Side-chain swaps in an antibody against a KOW domain-containing protein

The target was a KOW domain-containing protein, possibly a single domain of it. The site under study combined residues from its strands, a nearby loop, and a helical region interrupted by another loop.

Target sequence: MNNQSNPQLGQLVKIRKGRNADQAAVIVAIADSKFVYIADGDKRKFDQPKKKNILHLELQPMISSEVVNSLNESGRVTNGKLRYAVHSFQESTNIQAEEKGD

Starting antibody Fv: VH: QVQLVQSGAEVKKPGASVKVSCKASGYISTGDQIHWVRQAPGQGLEWMGRISLILGLTKYAPRLQDRVTMTRDTSTSTVYMELSSLRSEDTAVYYCARAGDDTKLYWGQGTTVTVSS VL: DVVMTQSPLSLPVTLGQPASISCKSSQSLLNSDGNTLLNWFQQRPGQSPRRLIYWASNRASGVPDRFSGSGSGTDFTLKISRVEAEDVGVYYCMQSNPAPYTFGQGTRLEIK

The two are predicted to dock like this:
């Protein structure tokens, strides 16, 4: 078994399949060894996060310090911070895609 | 209207455990938290910890973290605070307080816990 | 732990006169959103606490406008412009940044 990834609070993810494939979100809670809660501050707001099987997610190396700090500080994070984290991740992915296409 | 209803008074012996419940009513959002605050007779307030109702995220006061456990049952909107290895100085009124966002805070009626031999 | 120090601890006041309570924190209470997480609570005899002020100066819903909070950094003040009989009780400041959240010792307000 080659599964070594451990999900972390504030970690960026992409959804692997379905109608929402390749959409980015942020882990806002760890439910158990199989499931996490994700939110993006837009379609999946902090008040209505989505419970997802970790196997349905691509865990990304990026962890948002603003989301982690807010969750540690208060147990909450604003939708604005979630949108900013997703936007920052999407910009870093676009820069990588442009470099590869050249 | 938001109401918090706590379980009834308890009398315990030193070394026992106590489990106090706090049931929330009304709409519950992901950010809603239950905080536990206690007050010994004639004394001030001590924050014990918090738990988020939906997400289950906990934070405990370090002085109590070895003896306190907070859990929740989302199907009944109920939070439980369990304090183990009770001592006479744990005699207090135990309050739960519901924090919806930074602007809203509602308190339970309090639960008296008496620890005596 | 952040130490919260209130003064005075006992505050006798004549009805209709102003009252002022000081609270000092051992460090800044500013959070990552730019808010200062200083709260004021009132506890009437035999009752649960009630929040009066959040974010140092914001009045909670249903709190009369004779209550006001001010201060920044580490020095904070709760003012009651005209004390009424129902204001008798103990007043606490509390910081909620960082955990563990800590209360001041309390100020007992009494009518002379």
């Amino acid at each position: 078994m080659n599964n070594q990834s451990n999900p972390q609070l504030g970690q960026l993810v992409k959804i692997r399949k379905g109608r929402n494939a390749d959409q980015a979100a942020v882990i806002v809670a760890i439910a158990d060894s199989k499931f996490v809660y994700i939110a993006d501050g837009d379609k999946r707001k902090f008040d209505q996060p989505k419970k997802k099987n970790i196997l349905h997610l691509e865990l990304q190396p990026m962890i948002s310090s603003e989301v982690v700090n807010s969750l540690n500080e208060s147990g909450r994070v604003t939708n604005g911070k979630l949108r900013y984290a997703v936007h920052s991740f999407q910009e870093s992915t676009n820069i990588q895609a442009e470099e590869k296409g050249d | 209207q938001v109401q918090l209803v706590q379980s009834g008074a308890e009398v315990k012996k030193p070394g026992a455990s106590v489990k106090v419940s706090c049931k929330a009513s009304g709409y519950i959002s992901t950010g809603d938290q239950i905080h536990w605050v206690r007050q010994a007779p004639g004394q001030g307030l001590e924050w014990m910890g918090r738990i988020s109702l939906i997400l289950g995220l906990t934070k405990y006061a370090p002085r109590l973290q070895d003896r306190v456990t907070m859990t929740r049952d989302t199907s009944t909107s109920t939070v439980y605070m369990e304090l183990s290895s009770l001592r006479s100085e744990d005699t207090a009124v135990y309050y739960c307080a519901r924090a919806g966002d930074d602007t809203k805070l509602y308190w339970g009626q309090g639960t008296t816990v008496t620890v005596s031999s | 732990d952040v130490v919260m120090t209130q003064s005075p601890l006992s505050l006798p006041v004549t009805l209709g006169q102003p009252a002022s309570i000081s609270c000092k924190s051992s460090q800044s209470l500013l959070n990552s959103d730019g808010n200062t997480l200083l709260n004021w609570f009132q506890q009437r005899p035999g009752q649960s606490p009630r929040r009066l002020i959040y974010w140092a100066s914001n009045r909670a819903s249903g709190v009369p406008d004779r209550f006001s909070g001010s201060g920044s950094g580490t020095d904070f003040t709760l003012k009651i412009s005209r004390v009424e009989a129902e204001d008798v009780g103990v007043y606490y400041c509390m910081q909620s940044n960082p955990a563990p959240y800590t209360f001041g010792q309390g100020t007992r307000l009494e009518i002379k």

Binder residues are marked VH or VL and numbered sequentially along each chain, without an antibody numbering scheme. All structures and outcomes here were computed, and none was measured. Each trial was built on the best design so far, called the reference, and compared with it.

Trial 1 made the swap VL S32K in CDR-L1, where serine hydrogen-bonded to target K81. The variant was predicted to bind far more weakly than the reference. It could not be placed reliably on the target, perhaps because a long, positive side chain now faced another lysine.

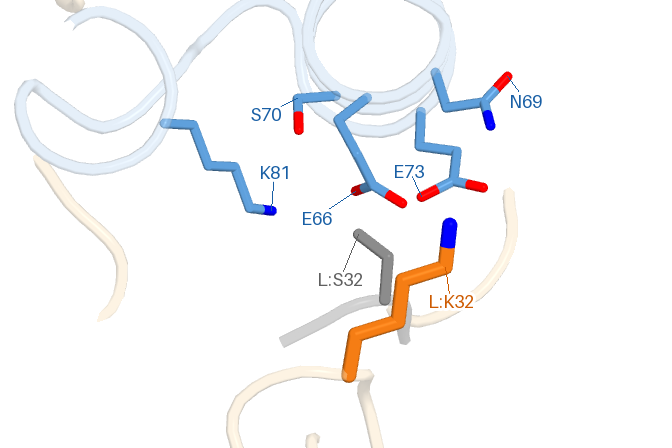
VL S32K near target E73 and K81, with the old side chain gray, the new one orange and target residues blue. In every panel, a dashed line is a polar contact in that particular model; the text goes by what most predictions agree on, which may be fewer bonds.

Trial 2 paired VL S32K with VH R50N in CDR-H2, replacing the serine at target K81 and an arginine resting against target S74. Predicted binding deteriorated sharply, and no dependable arrangement emerged. Since the VL swap had done similar damage alone, the asparagine's effect could not be read.

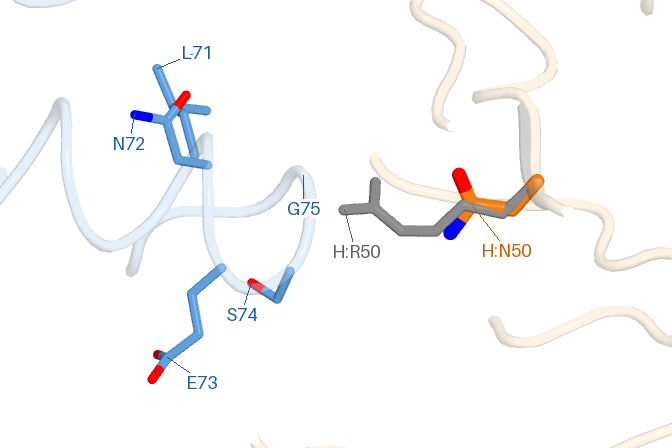
VH R50N near target N72, E73 and S74, with the variant laid onto the reference pose.

Trial 3 changed only that arginine beside target S74, with VH R50T. Introducing threonine greatly lowered expected binding and left the complex uncertain. The short side chain probably could not reach the surface that arginine had covered.

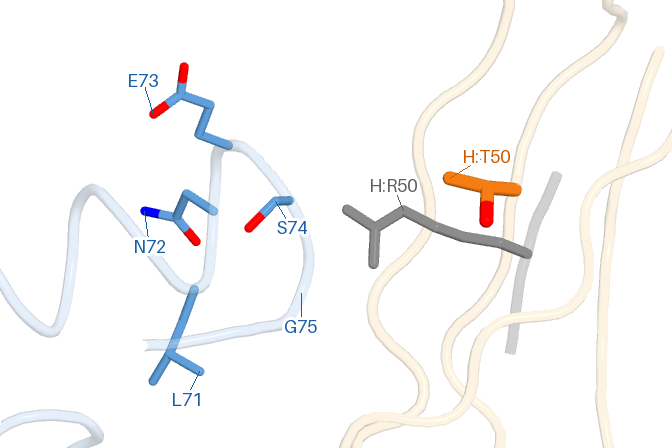
VH R50T beside target L71 through G75.

Trial 4 tested VL N97R in CDR-L3, where asparagine just grazed target E73. For predicted binding, the swap was about neutral, and it was not kept. Arginine formed no lasting target contact, a reminder that nearby opposite charges do not guarantee a salt bridge.

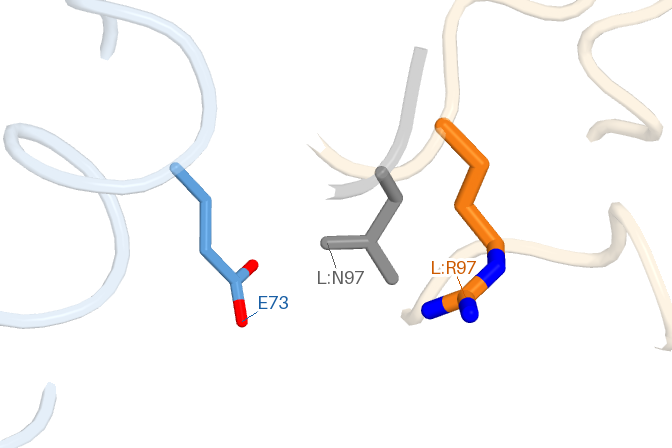
VL N97R near target E73.

Trial 5 made VH G100E in CDR-H3, where the glycine backbone hydrogen-bonded to target R76. The variant was predicted to bind more tightly and became the reference. Glutamate only brushed target R76, while VH L57 gained contact with target A29, and VL S32 added hydrogen bonds to target S70 and, through its backbone, K81. The extra negative charge may have suited the arginine's surroundings, but no salt bridge appeared, and the gain could have come from these wider adjustments.

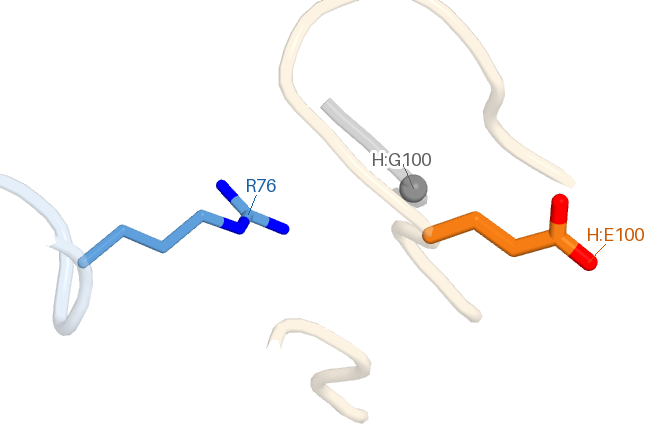
VH G100E near target R76.

Trial 6 combined VH R50T and VH L55E in CDR-H2. In the reference, the arginine hydrogen-bonded to the backbone of target N72 and E73 and lay against S74, while the leucine nestled against target A29, Y37 and F46. Computed binding deteriorated greatly, with no trustworthy placement. A charge would plausibly fit that hydrophobic patch poorly, but VH R50T had already been costly alone.

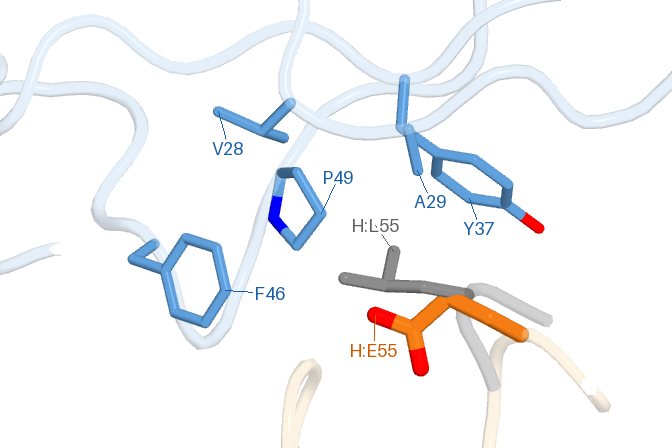
VH L55E near target A29, Y37 and F46.

Trial 7 used VH R50E to reverse the charge facing target N72, E73 and S74. This lowered predicted binding steeply, and the complex was again unresolved. Glutamate is shorter than arginine and cannot donate hydrogen bonds to backbone carbonyls. Together with the threonine result, this suggested a need for both reach and donor groups.

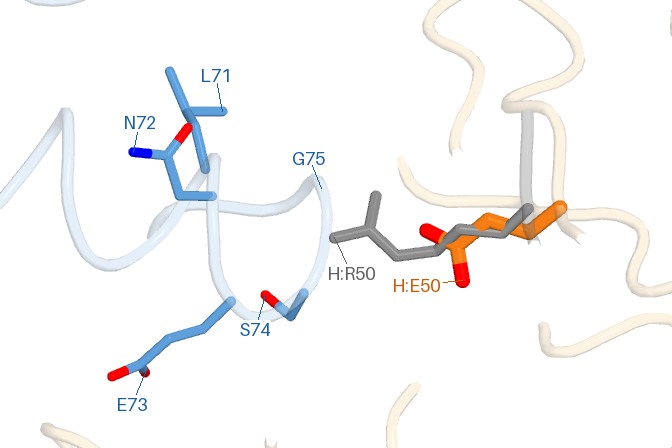
VH R50E beside target L71 through G75.

Trial 8 made VH G56P in CDR-H2, at a glycine with no persistent target contact. The swap was beneficial for modelled binding and was carried forward. Proline settled against target A29, A31 and Y37, although VH Q33 lost its packing with target R76, and the backbone-mediated bonds from VH R50 to target E73 and from VL S32 to target K81 disappeared. The ring probably covered nonpolar strand surface and may also have stiffened the binder's loop.

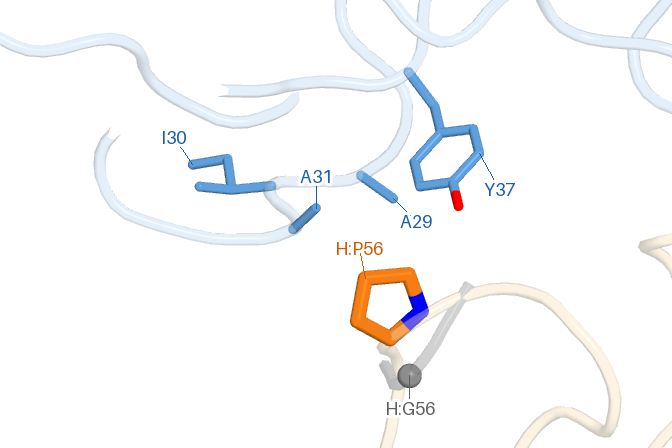
VH G56P near target A29, A31 and Y37.

Trial 9 tested VH T30L in CDR-H1. Threonine hydrogen-bonded to the backbone of target F46 and D47 and lay against both residues and P49. The variant was predicted to bind much more weakly. Leucine touched target D47, Q48 and P49 without those bonds; VH P56 lost target A31, and VH Q33 regained R76. Leucine may have seated the loops less well, with too little in return for the missing hydroxyl.

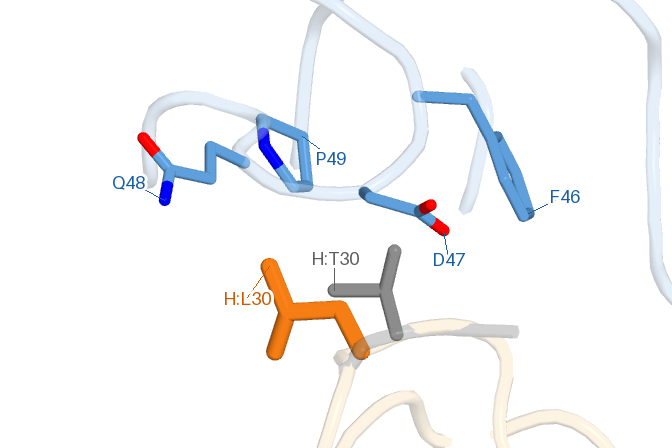
VH T30L beside target F46 through P49.

Trial 10 replaced the same threonine, bonded to target F46 and D47, with VH T30Y. Expected binding stayed about the same, and the reference stood. Tyrosine lay against target Y37, D47 and P49, while VH L57 lost contact with target G75. Reaching the target's tyrosine may have offset the lost hydrogen bonds, so bulk alone could not explain the leucine result.

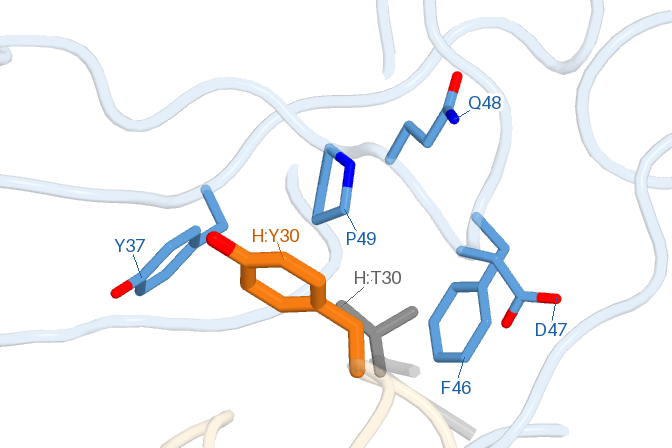
VH T30Y near target Y37, D47 and P49.

Trial 11 joined VH A99K in CDR-H3 with VL D33Y in CDR-L1. The alanine backbone hydrogen-bonded to target R76, and the aspartate formed a salt bridge with target K81. Introducing the pair greatly lowered predicted binding and left no reliable structure. Adding positive charge and removing negative charge could each have hurt near these basic residues, but their effects were not separated.

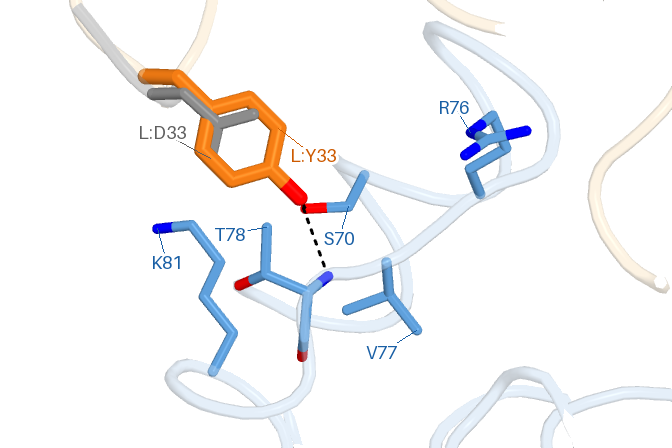
VL D33Y near target R76, T78 and K81.

Trial 12 combined VH T30Q and VH P56G, replacing the threonine at target F46, D47 and P49 and the proline at target A29, A31 and Y37. The pair was strongly detrimental to computed binding. Glutamine touched target D47 and P49 without hydrogen bonds, and glycine held no stable contact, though VH Q33 regained target R76. Trial 8 suggested that removing proline contributed; glutamine's share remained unknown.

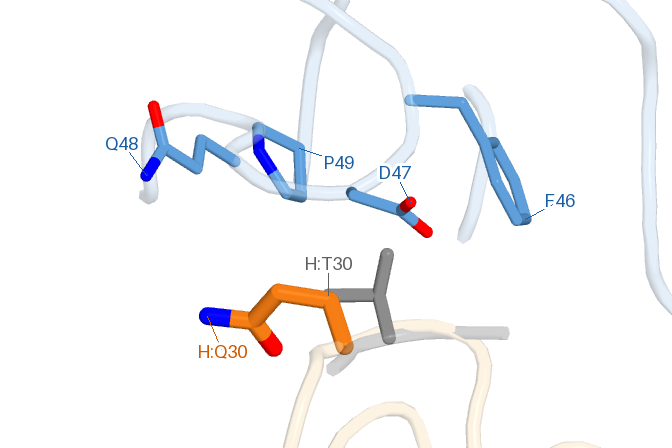
VH T30Q beside target F46 through P49.

Trial 13 combined VH T30G and VL N97R, replacing the threonine bonded to target F46 and D47 and the asparagine that skimmed target E73. The variant was predicted to bind more tightly, and both swaps entered the reference. Glycine formed a backbone-to-backbone hydrogen bond with target D47, and arginine now made a salt bridge with target E73. VH Y27 bonded to target Q48, VH S29 met target D47, and VH R50 recovered its bond to the target E73 backbone. Meanwhile, VH L57 lost target G75, and VL S32 lost its bonds to target E73. Glycine may have let CDR-H1 approach more closely, but it was never tested alone, and the arginine had been neutral only in an earlier background, so neither could take the credit.

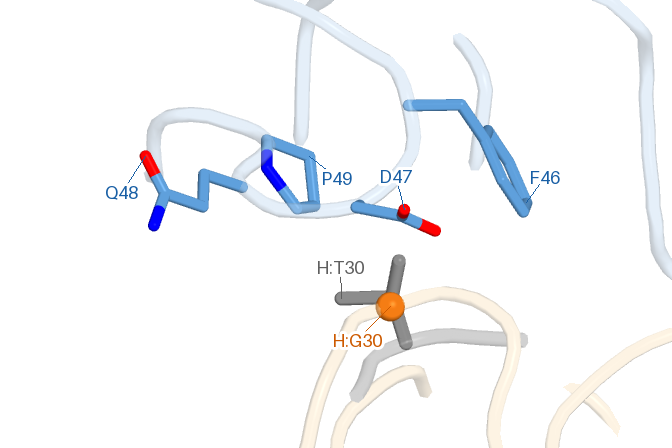
VH T30G beside target F46 through P49.

Trial 14 made VH P56L, where proline covered target A29, A31 and Y37. Relative to the reference, predicted binding deteriorated. Leucine found no consistent contact, and the salt bridge from VL R97 to target E73 vanished, although VH L55 picked up target V28. Proline's compact shape or backbone constraint therefore seemed to matter more than hydrophobicity alone.

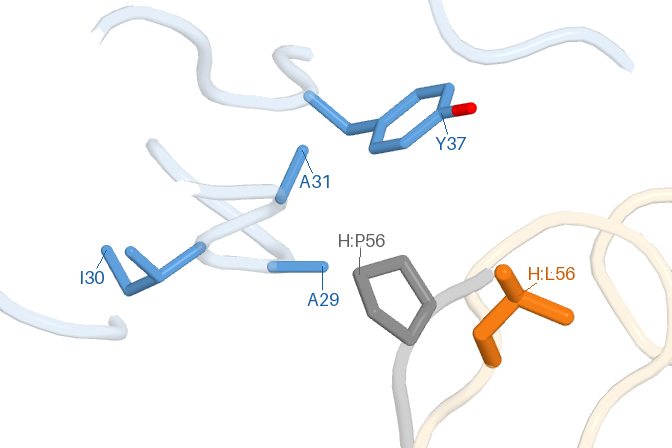
VH P56L near target A29, A31 and Y37.

Trial 15 tested VH Q33E in CDR-H1, where glutamine hydrogen-bonded to the backbone of target S74 and leaned on target R76. Introducing glutamate lowered expected binding drastically, and the binder's position became uncertain. Losing the amide's hydrogen-bond donor probably outweighed any attraction to the neighbouring arginine.

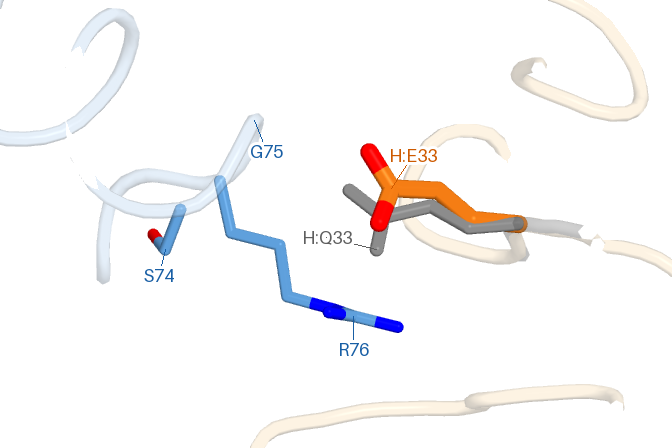
VH Q33E near target S74, G75 and R76.

The best design overall came from trial 13. It carried VH T30G, VH G56P, VH G100E and VL N97R, and it was predicted to bind far better than the start, with a confidently modelled interface.

Final design: VH: QVQLVQSGAEVKKPGASVKVSCKASGYISGGDQIHWVRQAPGQGLEWMGRISLILPLTKYAPRLQDRVTMTRDTSTSTVYMELSSLRSEDTAVYYCARAEDDTKLYWGQGTTVTVSS VL: DVVMTQSPLSLPVTLGQPASISCKSSQSLLNSDGNTLLNWFQQRPGQSPRRLIYWASNRASGVPDRFSGSGSGTDFTLKISRVEAEDVGVYYCMQSRPAPYTFGQGTRLEIK

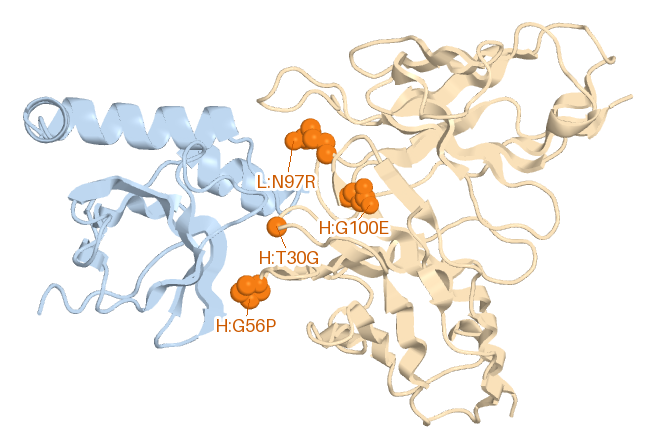
The whole final complex, with the target pale blue, the binder pale orange and side chains that differ from the start as orange spheres.

Taken together, the predictions favored a binder that offered hydrogen-bond donors to the target backbone from N72 to S74, through a long arginine at VH 50 and a glutamine at VH 33. They favored complementary charges nearby, with VH D102 at target R76, VL D33 at target K81 and VL R97 at target E73. The backbones of VH G31 and A99 also held target R76, glutamate was preferred to glycine at VH 100, and a small polar serine at VL 32 suited target K81.

On the target's nonpolar patch around A29 and Y37, the predictions favored proline at VH 56, flanked by leucines at VH 55 and 57. At VH 30, glycine did best when accompanied by VL R97, while threonine and tyrosine were comparable. The choices to avoid, by these predictions, were lysine at VL 32, glutamate at VH 33 or 50, a short side chain at VH 50, leucine at VH 30, and glycine or leucine at VH 56.